# Fitting an antibody to DivK

This site on the bacterial polar-differentiation response regulator DivK mixes nonpolar side chains with acids, histidines and proline-rich loops. An antibody Fv must cover that surface while compensating any polar groups it strips of water.

Target sequence: MSDNYTPYALVADDDVIIRMDAVDILETAGFRVKEASNVEEALELLESDADRFQLLFTDVQMPPSELTGFDLAHKCSKNWPHISILIASGMMLPGENDLPDGAVFVRKPFSAKVVYDHLQVILPDGKKPEPLKTMAS

Starting Fv: VH: QVQLVQSGAEVKKPGASVKVSCKASGYTFTNYYINWVRQAPGQGLEWMGDINLDDGKTQYDKKFQGRVTMTRDTSISTAYMELSRLRSDDTAVYYCARGTNPDKPIRSFHVWGQGTTVTVSS VL: DIQMTQSPSFLSASVGDRVTITCRASQGIDAKLAWYQQKPEKAPKRLIYAAFILQSGVPSRFSGSGSGTEFTLTISSLQPEDFATYYCQQDKSYPYTFGQGTKLEIK

Here is the predicted structure of the unmutated complex.
């Protein structure tokens, strides 16, 4: 049986439980998922194999890193523009300049449905895994 | 930051042409479409057309087909809209506006120029 | 061409009120709809895109919903600075048409 299109997603979140939930959501959508617990680990993964990633799903604050998920998103957008970016934001909404162009955010706590709805918007049809495509309403 | 700065107000007679410029800064100019939207006094917004800044391809609303020309000069990060054979009902504020990267699904406009008032009077 | 019809054309409300503006498309546009706010003598500002995604920097009292042909913009607790005209726009297919606008006045 031949493989379907199964792009990589990167989940960056320092909270193990939230990260596991995000991984499960994205795997159900048809992604292969790599995990990072901080900005530096996420950048290392991107620098080593960015061409295979189609999605970055990052938290904003990931101590002990001095950098934030906004910094990660801006670096990702500049260096690897093919990667779509989704940011999980807590009580404070992103300010006008916090997101790179084309990035979107979801409020925490997020549901699988909310994540899928945002993915339908930010991923071109040719970059969506088949399970995500079949979820489209 | 990301900006679109338009040329100044114009007063024209019927039958003339007007060319409005839209200078971009703070981003890579050719990665986007520039859209042109006009608004007559007291009226709503009216999409006129767009131009792909990378390859120069255009789409015009049929209402303006034959009278509008949209161009760009990538060397100075500037888009242009020229409207010919002006009529009094072309009096409006003309905006340039930028969408997202053409490779992304969103086509609505986040960044807008300040507007250029064009008055057509006899 | 896809025609966009907003209702109401005019709306007057008090600070703190919940306000809803409706936009109807003449044919299905999926979720390819944006909402703009325009204040007098200013360029429009995008508030919502893809029917439901809040533009960064826009207050959370603004929200959007709908798909297909029926869409709403909601302001959950109206503030004095929300006095403006609101436009919807479809971005499904050329030409990218706008609704006629809803002028919101604050009592």
């Amino acid at each position: 049986m031949s493989d379907n299109y199964t792009p990589y997603a990167l989940v960056a979140d320092d909270d193990v439980i939230i990260r596991m939930d995000a991984v499960d959501i994205l795997e159900t959508a048809g992604f292969r998922v790599k995990e990072a617990s901080n900005v530096e680990e996420a950048l290392e993964l991107l620098e080593s194999d960015a061409d295979r990633f189609q999605l970055l799903f990052t938290d904003v604050q990931m101590p002990p890193s001095e950098l934030t998920g906004f910094d990660l998103a801006h670096k990702c957008s500049k260096n690897w523009p093919h990667i779509s970016i989704l940011i999980a934001s807590g009580m404070m909404l992103p300010g006008e300049n916090d997101l790179p162009d084309g990035a979107v955010f979801v409020r925490k706590p997020f549901s699988a449905k909310v994540v899928y709805d945002h993915l339908q918007v930010i991923l071109p049809d040719g970059k969506k895994p088949e399970p995500l495509k079949t979820m489209a309403s | 930051q990301v900006q679109l700065v338009q040329s100044g107000a114009e007063v024209k007679k019927p039958g003339a042409s007007v060319k409005v410029s839209c200078k971009a800064s703070g981003y890579t100019f050719t990665n986007y479409y520039i859209n042109w939207v006009r608004q007559a006094p007291g009226q709503g917004l009216e999409w006129m057309g767009d131009i792909n800044l990378d390859d120069g391809k255009t789409q015009y609303d049929k209402k303006f087909q034959g009278r509008v020309t949209m161009t760009r000069d990538t060397s100075i990060s500037t888009a242009y809209m020229e409207l010919s054979r002006l009529r009094s009902d072309d009096t409006a504020v003309y905006y340039c506006a930028r969408g997202t990267n053409p490779d992304k699904p969103i086509r609505s406009f986040h960044v807008w120029g300040q507007g250029t008032t064009v008055t057509v009077s006899s | 061409d896809i025609q966009m019809t907003q209702s109401p054309s005019f709306l007057s409300a008090s600070v703190g009120d919940r306000v809803t503006i409706t936009c109807r498309a003449s044919q299905g546009i999926d979720a390819k709809l944006a909402w703009y706010q325009q204040k007098p003598e200013k360029a429009p500002k995008r508030l919502i895109y893809a029917a439901f995604i809040l533009q960064s920097g826009v207050p959370s009292r603004f929200s959007g919903s709908g798909s297909g042909t029926e869409f709403t913009l909601t302001i959950s607790s109206l503030q004095p600075e929300d006095f403006a005209t609101y436009y919807c726009q479809q971005d499904k297919s050329y030409p990218y048409t706008f609704g006629q606008g809803t002028k919101l006045e604050i009592k």

Every structure and outcome here is a computed prediction rather than a laboratory measurement. Numbering runs sequentially along each chain, not by an antibody scheme. Each design mutates the running best, initially the starting Fv.

## Light-chain F52H and L54W

Problem: What happens when CDR-L2 takes histidine and tryptophan?

Solution: Predicted binding is about the same, so the running best stands. Light-chain F52 rests against target D117, H118 and V121, whereas histidine hydrogen-bonds to D117. Tryptophan keeps target F105 and adds R107. Contacts also shift elsewhere, and gains may offset losses.

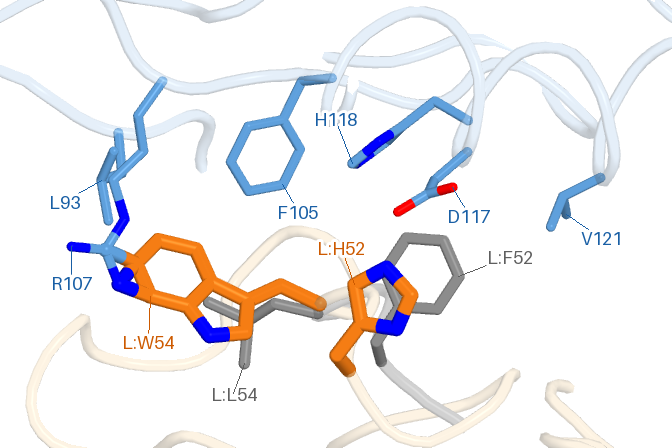
Light-chain F52H and L54W near target F105, R107 and D117, with old side chains gray, new ones orange and target residues blue. Throughout, dashed lines are the polar contacts of just the one model drawn; the discussion ignores those that don't recur across predictions.

## Heavy-chain Y32R and K104N, light-chain F52Y

Problem: How does relocating a positive charge while adding a hydroxyl fare?

Solution: Predicted binding is much weaker. Beforehand, heavy-chain K104 hydrogen-bonds to the target P81 backbone, heavy-chain Y32 grazes target D101, and light-chain F52 covers the helix. The variant cannot be placed reliably, leaving the cause open.

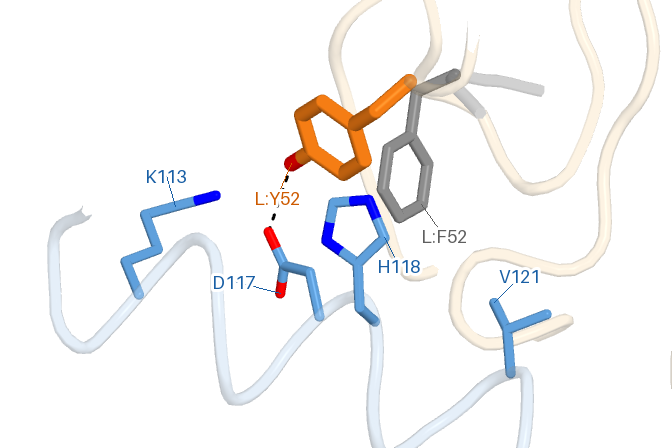
Light-chain F52Y beside target D117, H118 and V121.

## Heavy-chain Y32F and R98F

Problem: What do two phenylalanines do near an aspartate?

Solution: They are computed to be strongly unfavorable. Heavy-chain R98 forms a salt bridge with target D101, which phenylalanine cannot reproduce. That loss is a plausible cause, though the mutations come together and the new arrangement is uncertain.

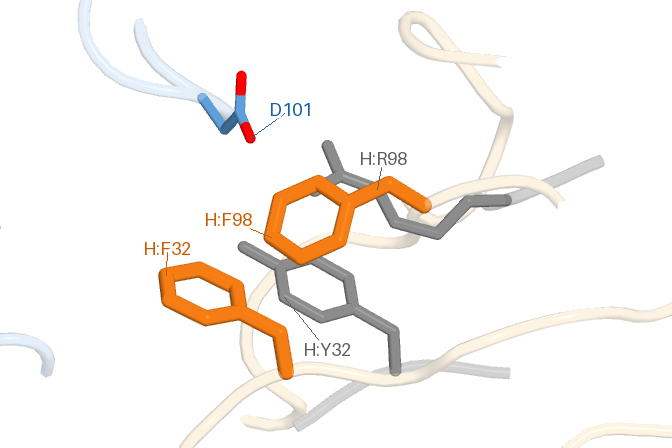
Heavy-chain R98F and Y32F near target D101.

## Heavy-chain P105W, light-chain A50V and F52Y

Problem: How does the site respond to larger side chains?

Solution: The set is expected to hurt greatly. Heavy-chain P105 normally nestles against target I122, L123 and P124, and both light-chain residues meet target V121. Crowding is possible, but no dependable structure confirms it.

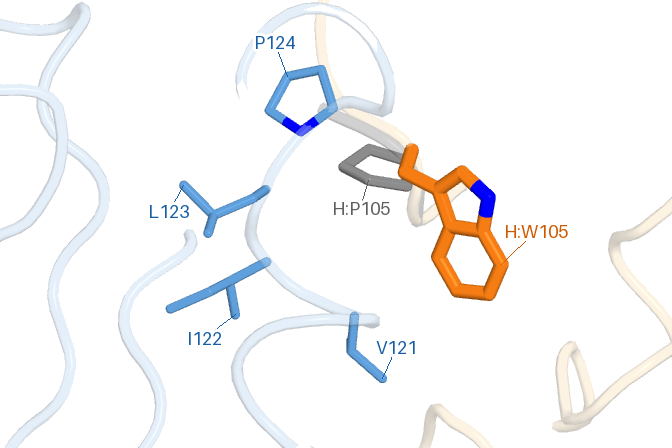
Heavy-chain P105W, overlaid on the earlier pose, near target V121 through P124.

## Heavy-chain Y32D, T100I and K104R

Problem: What follows from introducing an acid, a hydrophobe and a different base?

Solution: The predicted effect is negative. Heavy-chain Y32 and T100 skim target D101, so the new aspartate might be repelled. Whether arginine preserves lysine's backbone hydrogen bond is unknown, because the variant's placement is unreliable.

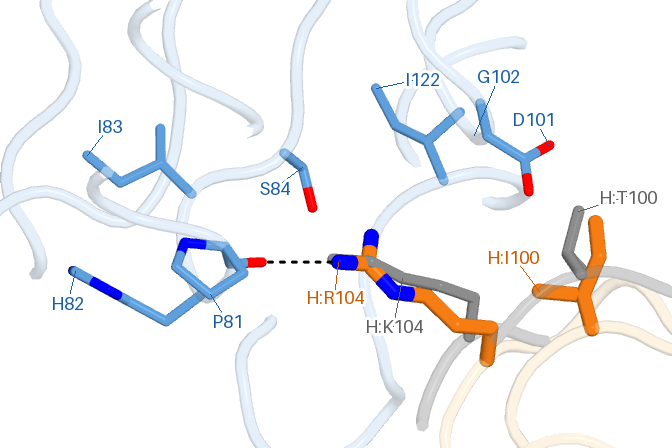
Heavy-chain K104R and T100I with target P81, D101 and G102.

## Heavy-chain T100G and D103F, light-chain Y49P

Problem: How do glycine and phenylalanine in CDR-H3 combine with a framework proline?

Solution: Predicted binding is much stronger, and this becomes the running best. Heavy-chain D103 only brushes target P124, but phenylalanine settles onto target P81 and H82, whose rings plausibly suit an aromatic partner. The glycine and proline make no persistent contact, and light-chain positions 49 and 50 release target V104 and V121, respectively.

Meanwhile, heavy-chain K104 adds a hydrogen bond to the target I83 backbone, and light-chain R46 gains a salt bridge with target D101. No mutation can claim the credit alone.

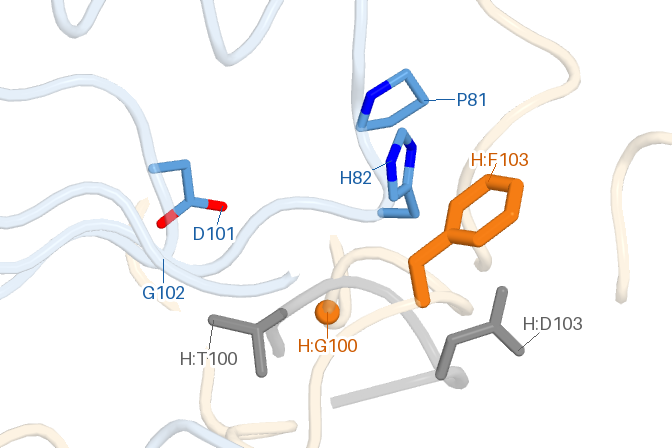
Heavy-chain D103F and T100G with target P81, H82 and D101.

## Heavy-chain F103G, P105V and H110N

Problem: What comes of replacing these ring-bearing CDR-H3 residues?

Solution: The predicted effect is strongly negative. Glycine gives up phenylalanine's packing against target P81 and H82. Valine retains proline's partners and adds target V121, while asparagine hydrogen-bonds to target D101 where histidine packed. Lost aromatic contact and a floppier loop may outweigh those additions.

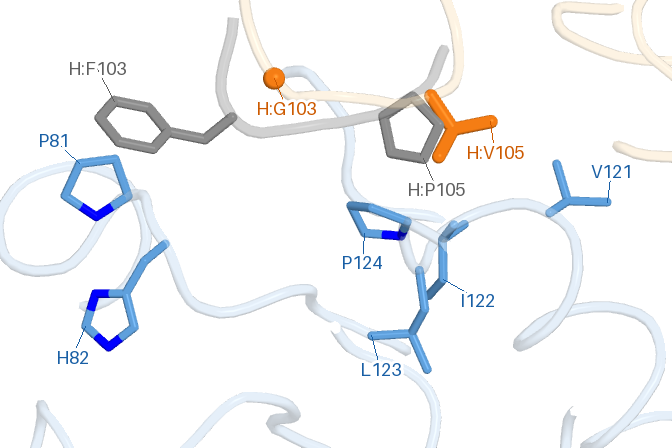
Heavy-chain P105V and F103G with target P81, H82 and V121 through P124.

## Light-chain I53T and L54I

Problem: How do threonine and isoleucine suit CDR-L2?

Solution: The pair is expected to hurt. Light-chain I53 spans target V104, H118 and V121, but the smaller, polar threonine reaches only V104. Light-chain I54 keeps target F105 and adds P94, while light-chain R46 loses its salt bridge. Reduced coverage of the helix may contribute.

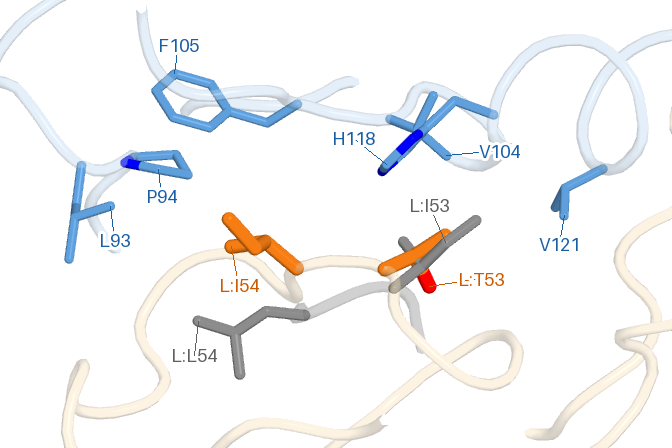
Light-chain I53T and L54I near target V104, F105, H118 and V121.

## Heavy-chain K104L, light-chain K92Y

Problem: What happens when two lysines become neutral residues?

Solution: The change is computed to be favorable and is carried forward. Leucine trades hydrogen bonds to the target P81 and I83 backbone for packing against target H82 and P124, perhaps at a lower cost in shedding water. Heavy-chain N101 now hydrogen-bonds to the target P81 backbone, and heavy-chain N31 leans on that proline. Light-chain position 92 has no lasting contact before or after.

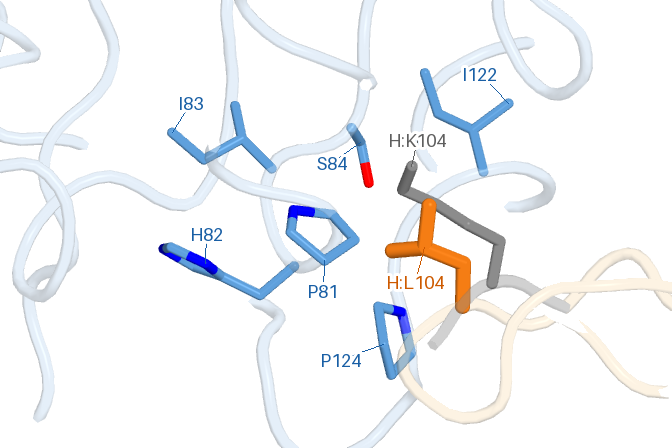
Heavy-chain K104L among target P81, H82, I83 and P124.

## Heavy-chain N31L, L104W and P105L

Problem: What does additional nonpolar bulk do?

Solution: Predicted binding is weaker. Heavy-chain L31 still meets target P81, and heavy-chain L105 adds target V121. Tryptophan, however, leaves target H82 and P124 for D101 and G102, and heavy-chain N101 loses its hydrogen bond. The larger residues may reposition the loop.

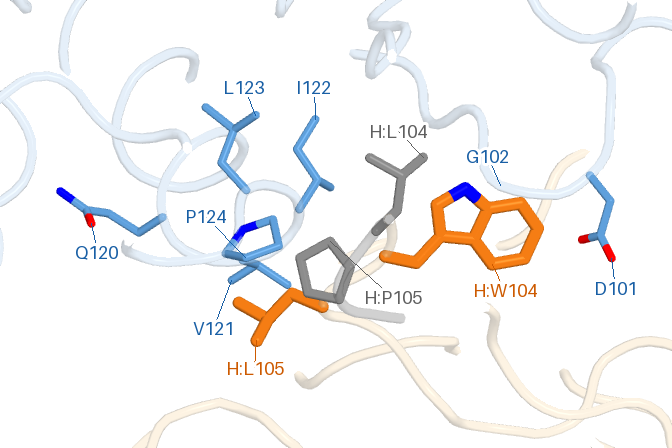
Heavy-chain P105L and L104W with target D101, G102, V121 and P124.

## Heavy-chain H110V, light-chain F52D

Problem: How do valine and aspartate compare with the rings they replace?

Solution: They are expected to hurt substantially. Valine cannot make histidine's hydrogen bond to target D101, and aspartate would replace aromatic packing with a negative charge near target D117. Repulsion is only an inference, since no trustworthy pose emerges.

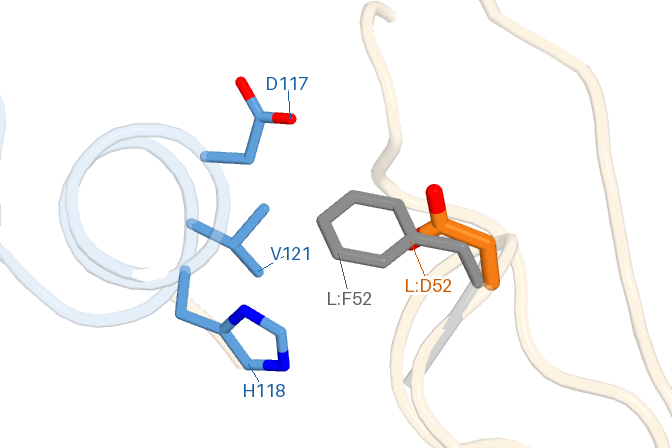
Light-chain F52D, overlaid on the earlier pose, beside target D117, H118 and V121.

## Heavy-chain P102K and H110I, light-chain D30S

Problem: What results from an interface isoleucine plus outlying charge changes?

Solution: The predicted effect is positive, making this the running best. Isoleucine still packs against target D101 but lacks histidine's hydrogen bond. Neither of the other positions touches the target consistently, before or after. The light-chain R46 salt bridge and heavy-chain N31 packing also disappear, so the contacts do not explain the gain.

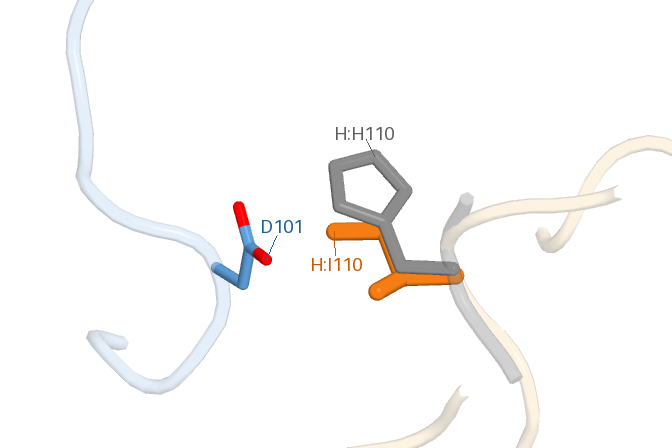
Heavy-chain H110I beside target D101.

## Heavy-chain R98L and I110V, light-chain F52W

Problem: What if arginine becomes leucine while other hydrophobes change size?

Solution: Predicted binding is far weaker. Leucine cannot form the salt bridge with target D101, valine shortens a side chain touching that acid, and tryptophan enlarges the ring facing the helix. With the geometry unresolved, lost charge pairing is one reasonable suspect.

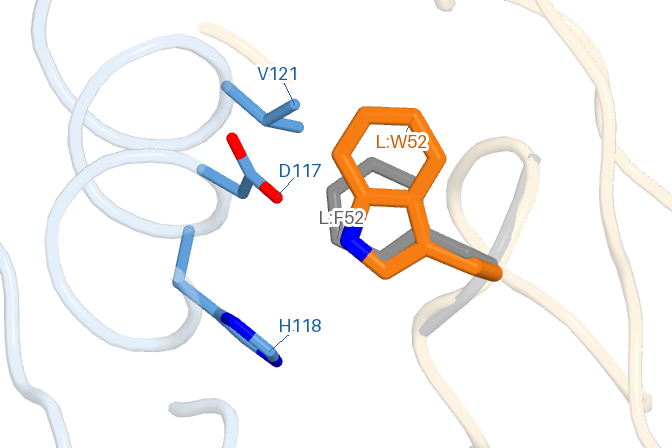
Light-chain F52W, overlaid on the earlier pose, near target D117, H118 and V121.

## Heavy-chain F103I, light-chain F52R and I53M

Problem: How do open-chain side chains perform at these packing positions?

Solution: This combination is computed to be highly unfavorable. It removes the phenylalanines lying against target P81 and H82 and against target D117, H118 and V121, and puts flexible methionine where isoleucine meets target V104. Poorer shape matching is plausible, but the new contacts cannot be assigned.

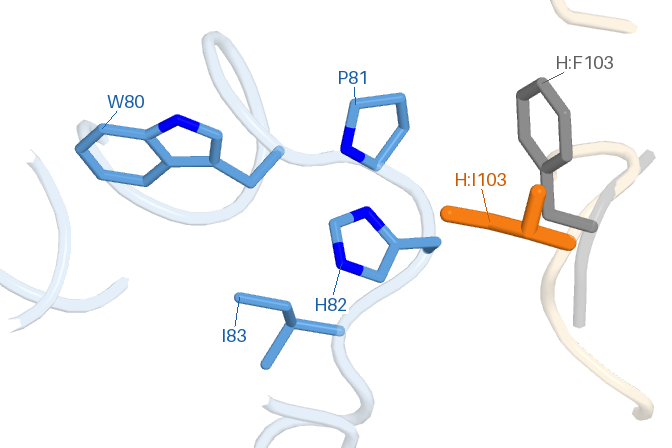
Heavy-chain F103I, overlaid on the earlier pose, near target P81 and H82.

## Heavy-chain R98D and P105T, light-chain A31D

Problem: What do added acids and a threonine do?

Solution: Their predicted effect is large and negative. Reversing the charge of heavy-chain R98 could turn attraction to target D101 into repulsion. The other mutations bring polar groups toward the nonpolar stretch from target V121 to P124. The modelled complex is too uncertain to check either explanation.

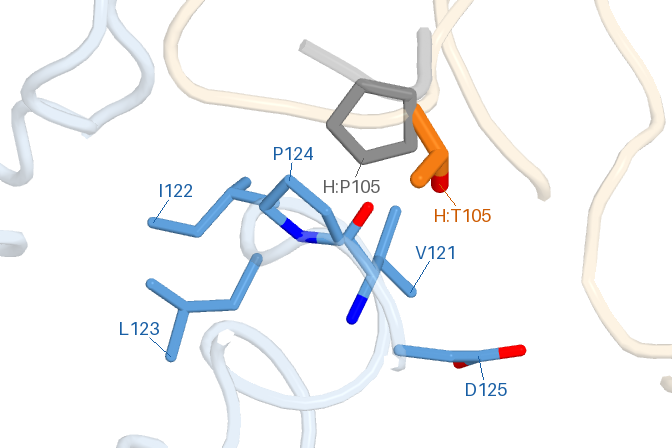
Heavy-chain P105T, overlaid on the earlier pose, along target V121 through D125.

## Heavy-chain N101G and I106N, light-chain S56I

Problem: What happens when a glycine arrives and an isoleucine shifts between loops?

Solution: Much weaker binding is predicted. Glycine loses the hydrogen bond and packing at target P81, and the new asparagine lets go of target V121. Light-chain I56 keeps target P94 and L99 and adds F105, but light-chain G57 loses its backbone hydrogen bond with target P94. Heavy-chain L104 and I110 also lose packing, suggesting widespread loosening.

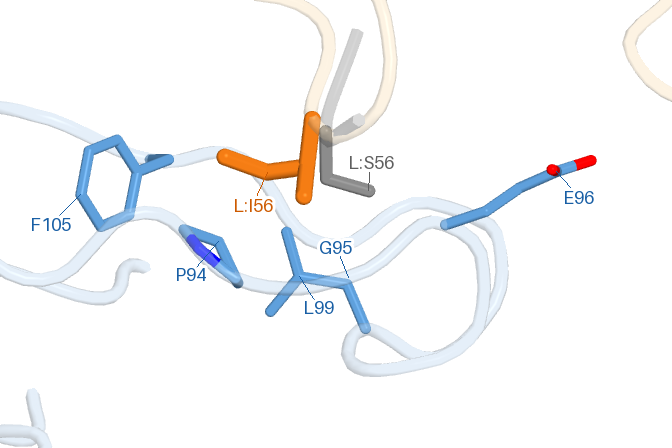
Light-chain S56I near target P94, L99 and F105.

## The mutations carried forward

The overall best design carries heavy-chain T100G, P102K, D103F, K104L and H110I with light-chain D30S, Y49P and K92Y. Its interface is modelled confidently, and its predicted binding is far stronger than the starting Fv's.

Final Fv: VH: QVQLVQSGAEVKKPGASVKVSCKASGYTFTNYYINWVRQAPGQGLEWMGDINLDDGKTQYDKKFQGRVTMTRDTSISTAYMELSRLRSDDTAVYYCARGGNKFLPIRSFIVWGQGTTVTVSS VL: DIQMTQSPSFLSASVGDRVTITCRASQGISAKLAWYQQKPEKAPKRLIPAAFILQSGVPSRFSGSGSGTEFTLTISSLQPEDFATYYCQQDYSYPYTFGQGTKLEIK

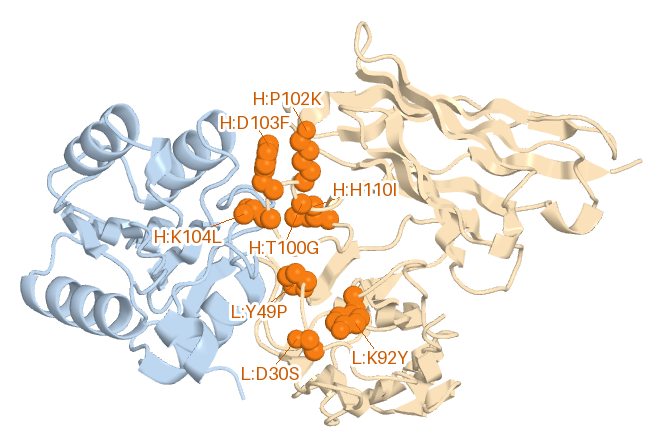
The final complex, with the target pale blue, the binder pale orange and side chains that differ from the start as orange spheres.

## What this target wants

In the heavy chain, the predictions favor positively charged R98 opposite target D101, with I110 packed alongside. Around target P81 and H82, they favor aromatic heavy-chain F103 and a hydrogen bond from heavy-chain N101. Moderately sized, nonpolar heavy-chain L104, P105 and I106 cover target V121 through P124.

Hydrophobic light-chain F52, I53 and L54 cover the target helix and neighboring strand, while light-chain S56 and G57 meet the loop at target P94. Histidine also appears tolerable at light-chain position 52, at least alongside L54W.

The predictions argue against placing acids near target D101 or D117, removing heavy-chain R98, making the packing isoleucines polar, or enlarging heavy-chain L104 and P105. Because every design combines mutations, these single-position preferences remain inferences.